Substitutions in a minibinder against bacterial EthD

The target is the bacterial protein EthD: MPKVVITAQIEDPDKWEKGFRTHGPLFRSQTVTKPISFATIAGNQVAVCAEPDDLDAFMKGMDSPATAEAMAFDGVKRETVKIFVLDKEFKV

The starting minibinder is: SLEELLKREDVQQAFLDRLGEFRMFFATKRRKLKEWGEETGDKAEANRLIARVDRAHARKAKVMEVIRDRIMEIQEEQARERQ

Here is the predicted structure of the unmutated complex.
């Protein structure tokens, strides 16, 4: 299944990570069972890379009230969220 | 001891999962009450019930959040030790 990259502006990197690490049940319910990679970058931005087992279920979950509540808890500025489905490949 | 248990990664993750489940449970209750108030028009009662849900959530989460903060400190320490 394709990897999905999600970027957003966040209020505070420490607050974000504290909340993010509590969302394991939510992520598993959205078919994410593989490790999630993430980093914070300059300007209070975050990038998350996930590889869901079922892309359609994951994408539907991104629109769910549970996800909206989790993002609000983490201090994510919802209007800045960008989602990239990495569905193309260049073999090197 | 509790401190020794909190150094185990499986214990850390189980605890963080439980905290997330409690938060989701109370967030769902709050959302349902808000929807009920909008459907019936009785927003004053909905808000009163939401305040009760928020107080109950805060009471249950208080001790868990202290432990969550300790887990995060331990995780940072363990990460530094691996460098």
């Amino acid at each position: 299944m394709p990897k999905v990259v999600i970027t957003a502006q966040i209020e505070d990197p420490d607050k974000w990570e504290k909340g993010f690490r509590t969302h394991g049940p939510l992520f598993r319910s959205q078919t994410v069972t593989k490790p999630i990679s993430f980093a914070t970058i300059a300007g209070n931005q975050v990038a998350v890379c996930a590889e869901p087992d079922d892309l359609d279920a994951f994408m539907k979950g991104m629109d769910s009230p549970a996800t909206a509540e989790a993002m609000a808890f983490d201090g994510v500025k919802r209007e800045t969220v960008k989602i990239f489905v990495l569905d193309k490949e260049f073999k090197v | 001891s509790l401190e020794e248990l909190l150094k185990r990664e499986d214990v850390q993750q189980a605890f963080l999962d439980r905290l997330g489940e409690f938060r989701m449970f109370f967030a769902t209750k709050r959302r349902k009450l808000k929807e009920w108030g909008e459907e019936t028009g009785d927003k004053a009662e909905a808000n009163r019930l939401i305040a009760r849900v928020d107080r109950a959530h805060a009471r249950k989460a208080k001790v868990m959040e202290v432990i969550r903060d300790r887990i995060m400190e331990i995780q940072e320490e363990q990460a530094r030790e691996r460098q």

Structures and binding changes alike come from a computational model of the interface, not from measurement.

1. A27R/R31I alters helix 2 of the starting design, the first template. Binder A27 grazes target E69, while R31 forms a salt bridge with that glutamate and rests against target P65. Predicted binding is much weaker, and the model cannot place the mutant reliably. Losing the salt bridge may contribute, as may the added bulk at position 27.

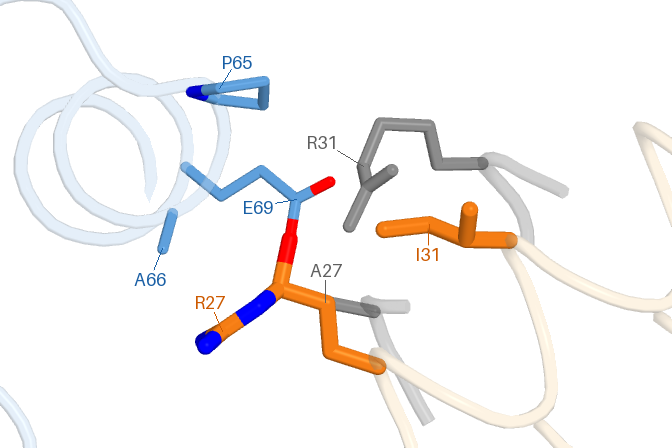
A27R/R31I near target P65, A66 and E69, with old side chains gray, new ones orange and target residues blue. Here and below, any dashes link polar atoms that lie close in one sampled model; the text counts only contacts that most of the models share.

2. A27R alone replaces the alanine at the edge of target E69. The mutant comes out behind in the prediction, though by less than the double mutant. Its placement is uncertain. Arginine could in principle pair with E69, but is perhaps too long for this site.

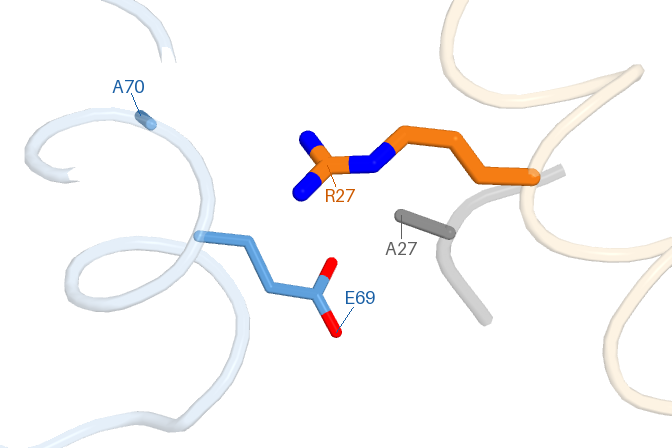
A27R beside target E69 and A70.

3. L16R/R31L changes the leucine lying against target R21 and T22, and the arginine paired with target E69. Computed binding drops sharply, and no dependable complex emerges. A positive charge near target R21 and the loss of the ion pair are both plausible causes.

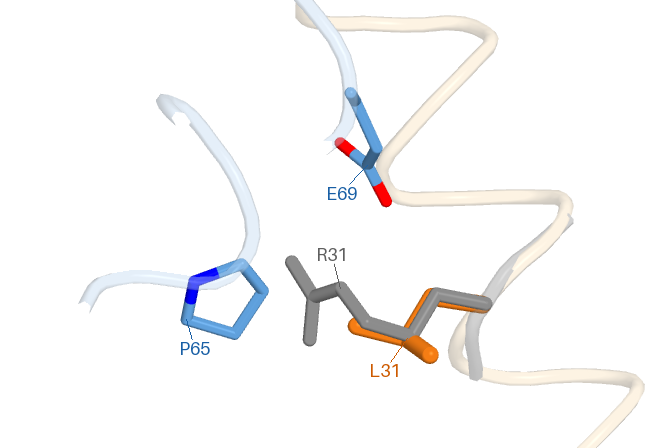
R31L laid onto the template's pose, with target P65 and E69.

4. R23L/R31N removes two binder arginines: R23, which hydrogen-bonds to target T22 and leans on target F73, and R31, the partner of target E69. The mutant falls far behind in the prediction and has no well-defined binding mode. Asparagine cannot preserve the salt bridge, but the effects of the two substitutions cannot be separated.

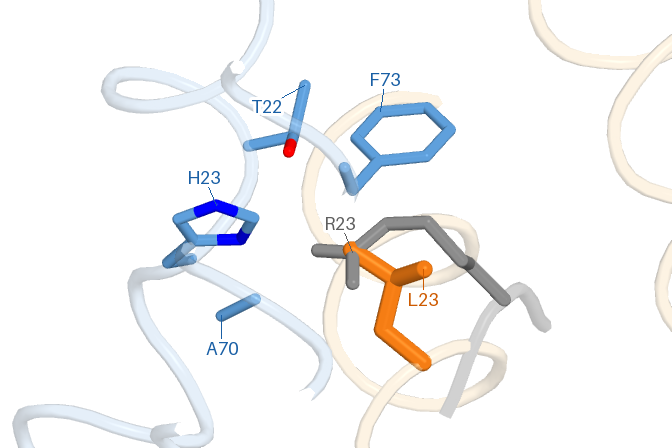
R23L among target T22, H23, A70 and F73.

5. D17E lengthens the helix 2 aspartate that sits against target P25 and forms a salt bridge with target R28. Predicted binding is far weaker, with no reliable arrangement of the chains. Since the charge is unchanged, the site seems sensitive to even one extra methylene group.

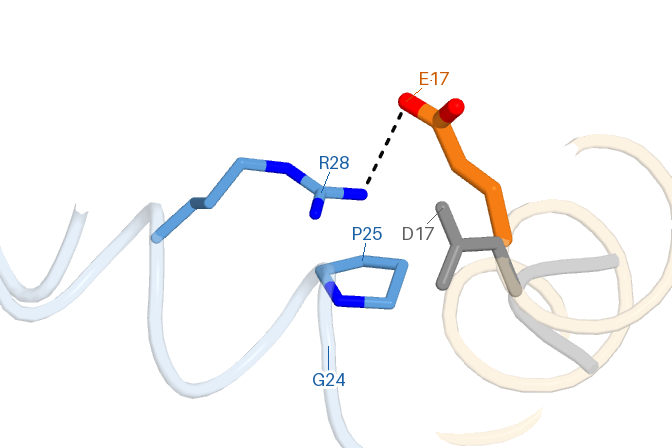
D17E with target G24, P25 and R28.

6. A27L/E39K enlarges the alanine that brushes target E69 and reverses the charge of a helix 2 residue with no persistent target contact. Computed binding goes up, and this mutant becomes the template. Binder L27 lies against target E69, while K39 stays unengaged. Fuller packing or a more suitable overall charge could be responsible, as neither substitution is tested alone.

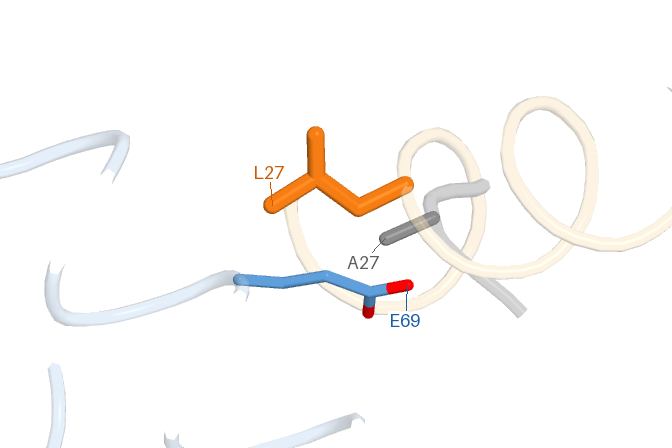
A27L next to target E69.

7. D17Q/T28N replaces the aspartate at target P25 and R28, along with a threonine that only skims target E69. The pair comes out far behind the template in the prediction, and its position on the target is unresolved. Glutamine is both longer than aspartate and uncharged, which probably suits target R28 poorly, although T28N may share the cost.

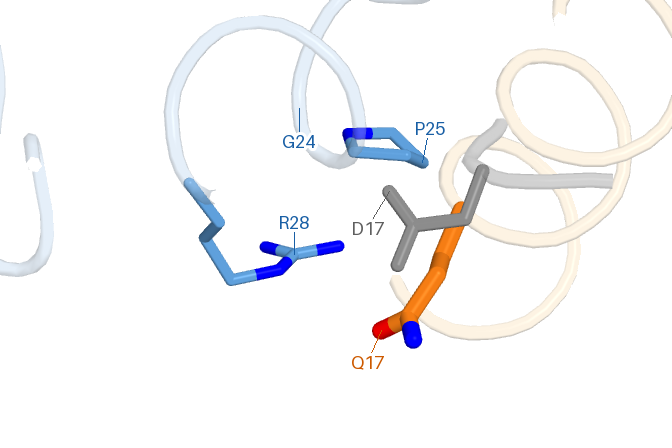
D17Q with target G24, P25 and R28.

8. Q13V/L19R changes two helix 2 residues, a glutamine in marginal contact with target R21 and a leucine resting on target T22. Computed binding goes down steeply, leaving no trustworthy structure. Arginine may spoil a nonpolar contact and bring positive charge toward target K18, though Q13V could also matter.

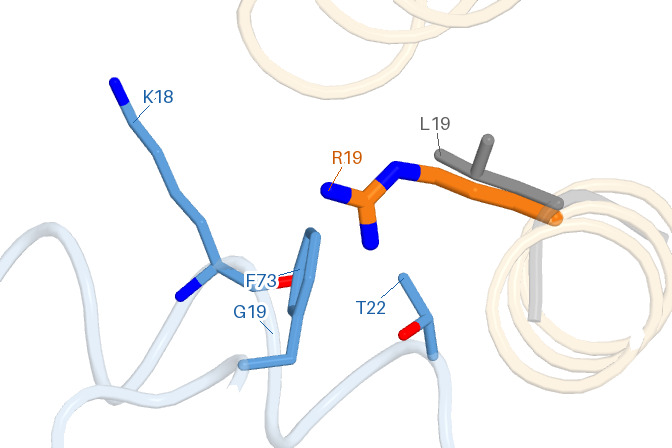
L19R laid onto the template's pose, with target K18, G19, T22 and F73.

9. R68V/D69N neutralizes two helix 3 residues at target K18: R68 touches the lysine despite their like charges, and D69 forms a salt bridge with it. Predicted binding is about the same, so the template stays. Binder V68 has no lasting target contact, and N69 hydrogen-bonds to the lysine. Relief of a repulsion may offset the loss of an attraction.

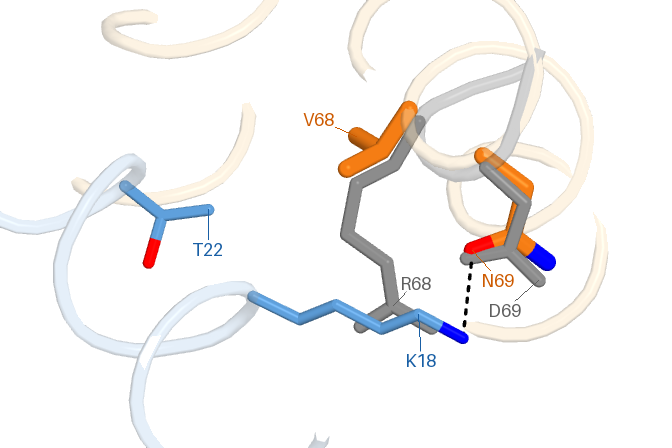
R68V/D69N near target K18 and T22.

10. R31Y puts an aromatic ring in place of the arginine that contacts target P65 and E69 and pairs with the latter's charge. The mutant lands far behind in the prediction and cannot be positioned with confidence. This single substitution suggests that the site needs a long, positive side chain, in keeping with the double mutants carrying isoleucine, leucine or asparagine here.

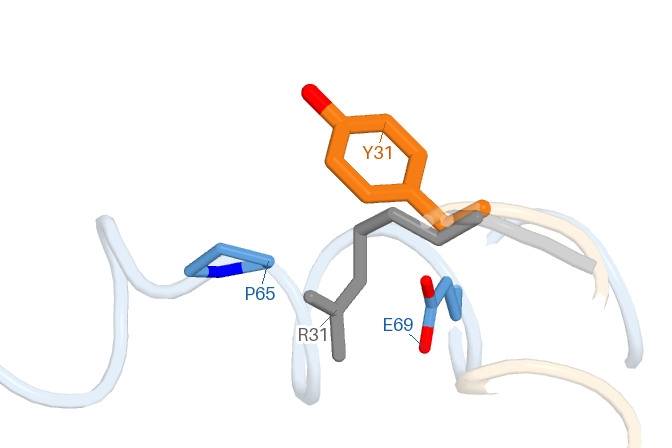
R31Y laid onto the template's pose, with target P65 and E69.

11. R23V/R68G removes the arginine that, in this template, hydrogen-bonds to target T22 and H23 and meets F73, together with the arginine beside target K18. Predicted binding is much weaker, and the model settles on no clear complex. Both β-branched valine and flexible glycine are poor helix formers, so either could unsettle the binding surface.

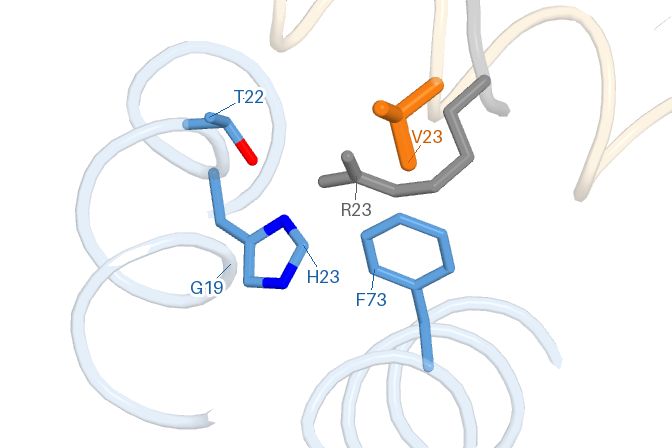
R23V among target G19, T22, H23 and F73.

12. Q75E adds a negative charge to a helix 3 position in light contact with target R21. Computed binding goes down. Binder E75 gains a salt bridge with target R21 but also approaches the like charge of target E17. At this position, repulsion and the cost of shedding water may outweigh the new pairing.

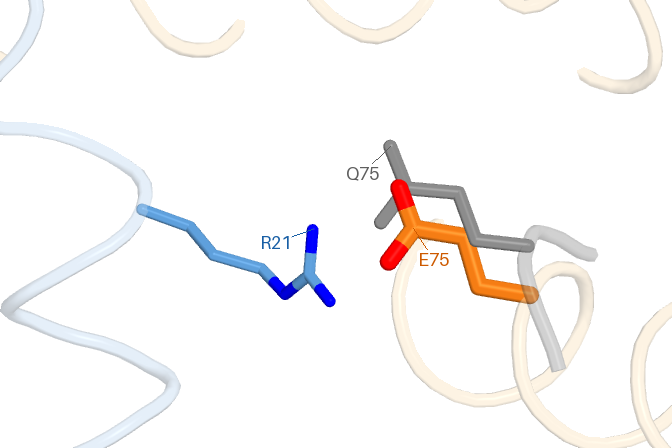
Q75E beside target R21.

13. R23N shortens and neutralizes the residue that hydrogen-bonds to target T22 and H23 and lies against F73. The mutant comes out far ahead in the prediction and becomes the template. Binder N23 loses the hydrogen bonds but still contacts target F73, which binder L27 now reaches too. A compact polar residue may let helix 2 sit more comfortably against the ring. Leucine and valine are also smaller than arginine, but their companion substitutions obscure whether size alone is enough.

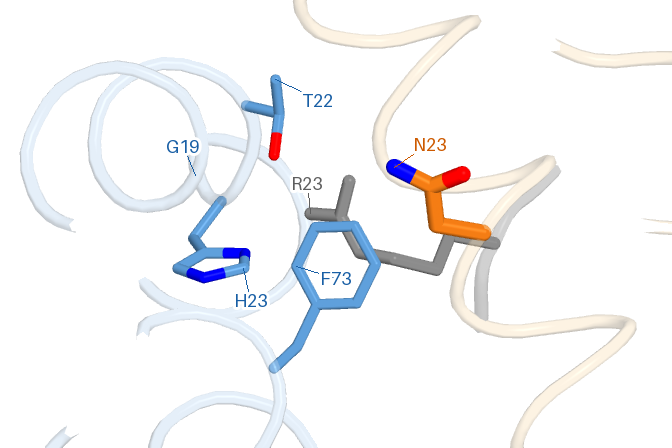
R23N among target G19, T22, H23 and F73.

14. L27A/A58N trims the leucine touching target E69 and F73 and changes a helix 3 alanine with no regular target contact. Computed binding is essentially unchanged, and the template is retained. Binder A27 only grazes target E69, and N58 finds no partner. Binder M24 loses contact with target A66 and gains it with F73, which may compensate for the missing leucine.

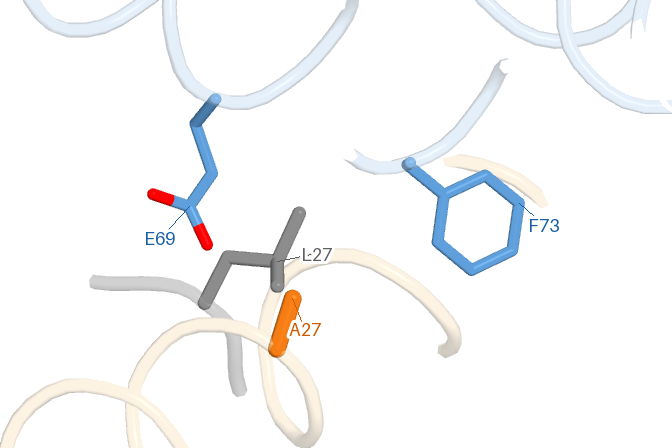
L27A with target E69 and F73.

15. D17S places a small, neutral residue where aspartate meets target P25 and R28. Predicted binding is far weaker. Binder S17 still touches target P25, but the salt bridge is gone, as is the contact between binder M24 and target A66. Taken with glutamate and glutamine, serine suggests that this position needs both the charge and the short reach of aspartate.

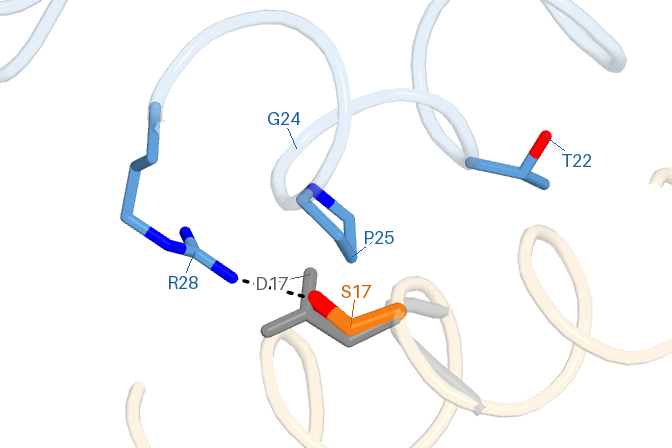
D17S with target T22, G24, P25 and R28.

16. L27A/E76D trims the leucine at target E69 and F73 and shortens a helix 3 glutamate that has no consistent target contact in the template. Predicted binding is stronger, and both substitutions are kept. Binder D76 forms a salt bridge with target R21, although it lies near the like charge of target E17. Binder A27 just brushes target E69, binder M24 again exchanges target A66 for F73, and binder E21 loses contact with target P25. Because L27A makes little apparent difference in mutant 14, the new salt bridge is a plausible explanation, but E76D is not tested alone. The contacts do not explain why a similar pairing fares differently at position 75.

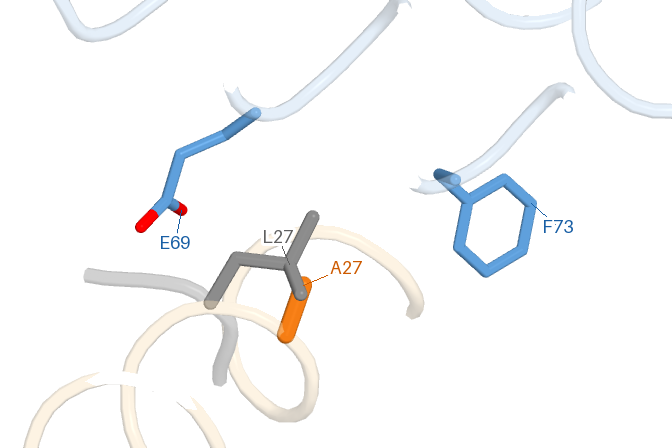
L27A with target E69 and F73.

Mutant 16 is the best design overall and is far ahead of the start in the prediction. It differs from the start by R23N/E39K/E76D: SLEELLKREDVQQAFLDRLGEFNMFFATKRRKLKEWGEKTGDKAEANRLIARVDRAHARKAKVMEVIRDRIMEIQDEQARERQ

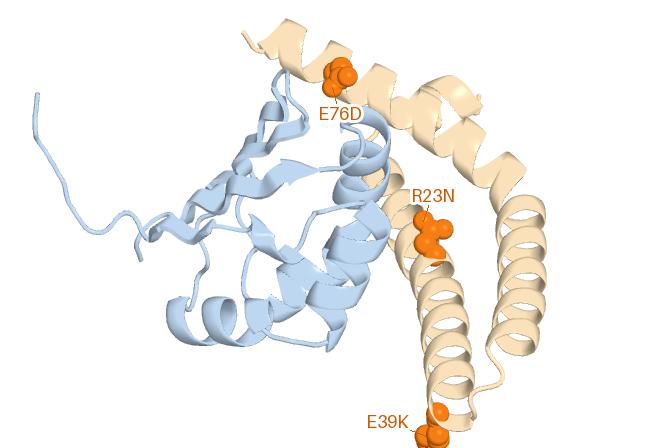
The final complex, with the target pale blue, the binder pale orange and the side chains of R23N/E39K/E76D as orange spheres.

The predictions favor a binder whose helix 2 makes two salt bridges, from a short aspartate at position 17 to target R28 and from an arginine at 31 to target E69. Between them, asparagine is strongly preferred to arginine at 23, where it joins binder M24 against target F73. Position 27 accepts alanine or leucine, and binder T28 hydrogen-bonds to target E69. Binder L16 and L19 cover the patch at target R21 and T22 and seem best left nonpolar, though the evidence comes only from double mutants.

On helix 3, binder M72 lies across target E17, K18 and R21, and the favored design engages target R21 through a neutral glutamine at 75 and an aspartate at 76. Binder R68 and D69, at target K18, can be neutralized together with little predicted effect. The predictions argue against lengthening or neutralizing binder D17, replacing R31, placing glutamate at 75, and introducing arginine at 27 or, less certainly, at 16 or 19.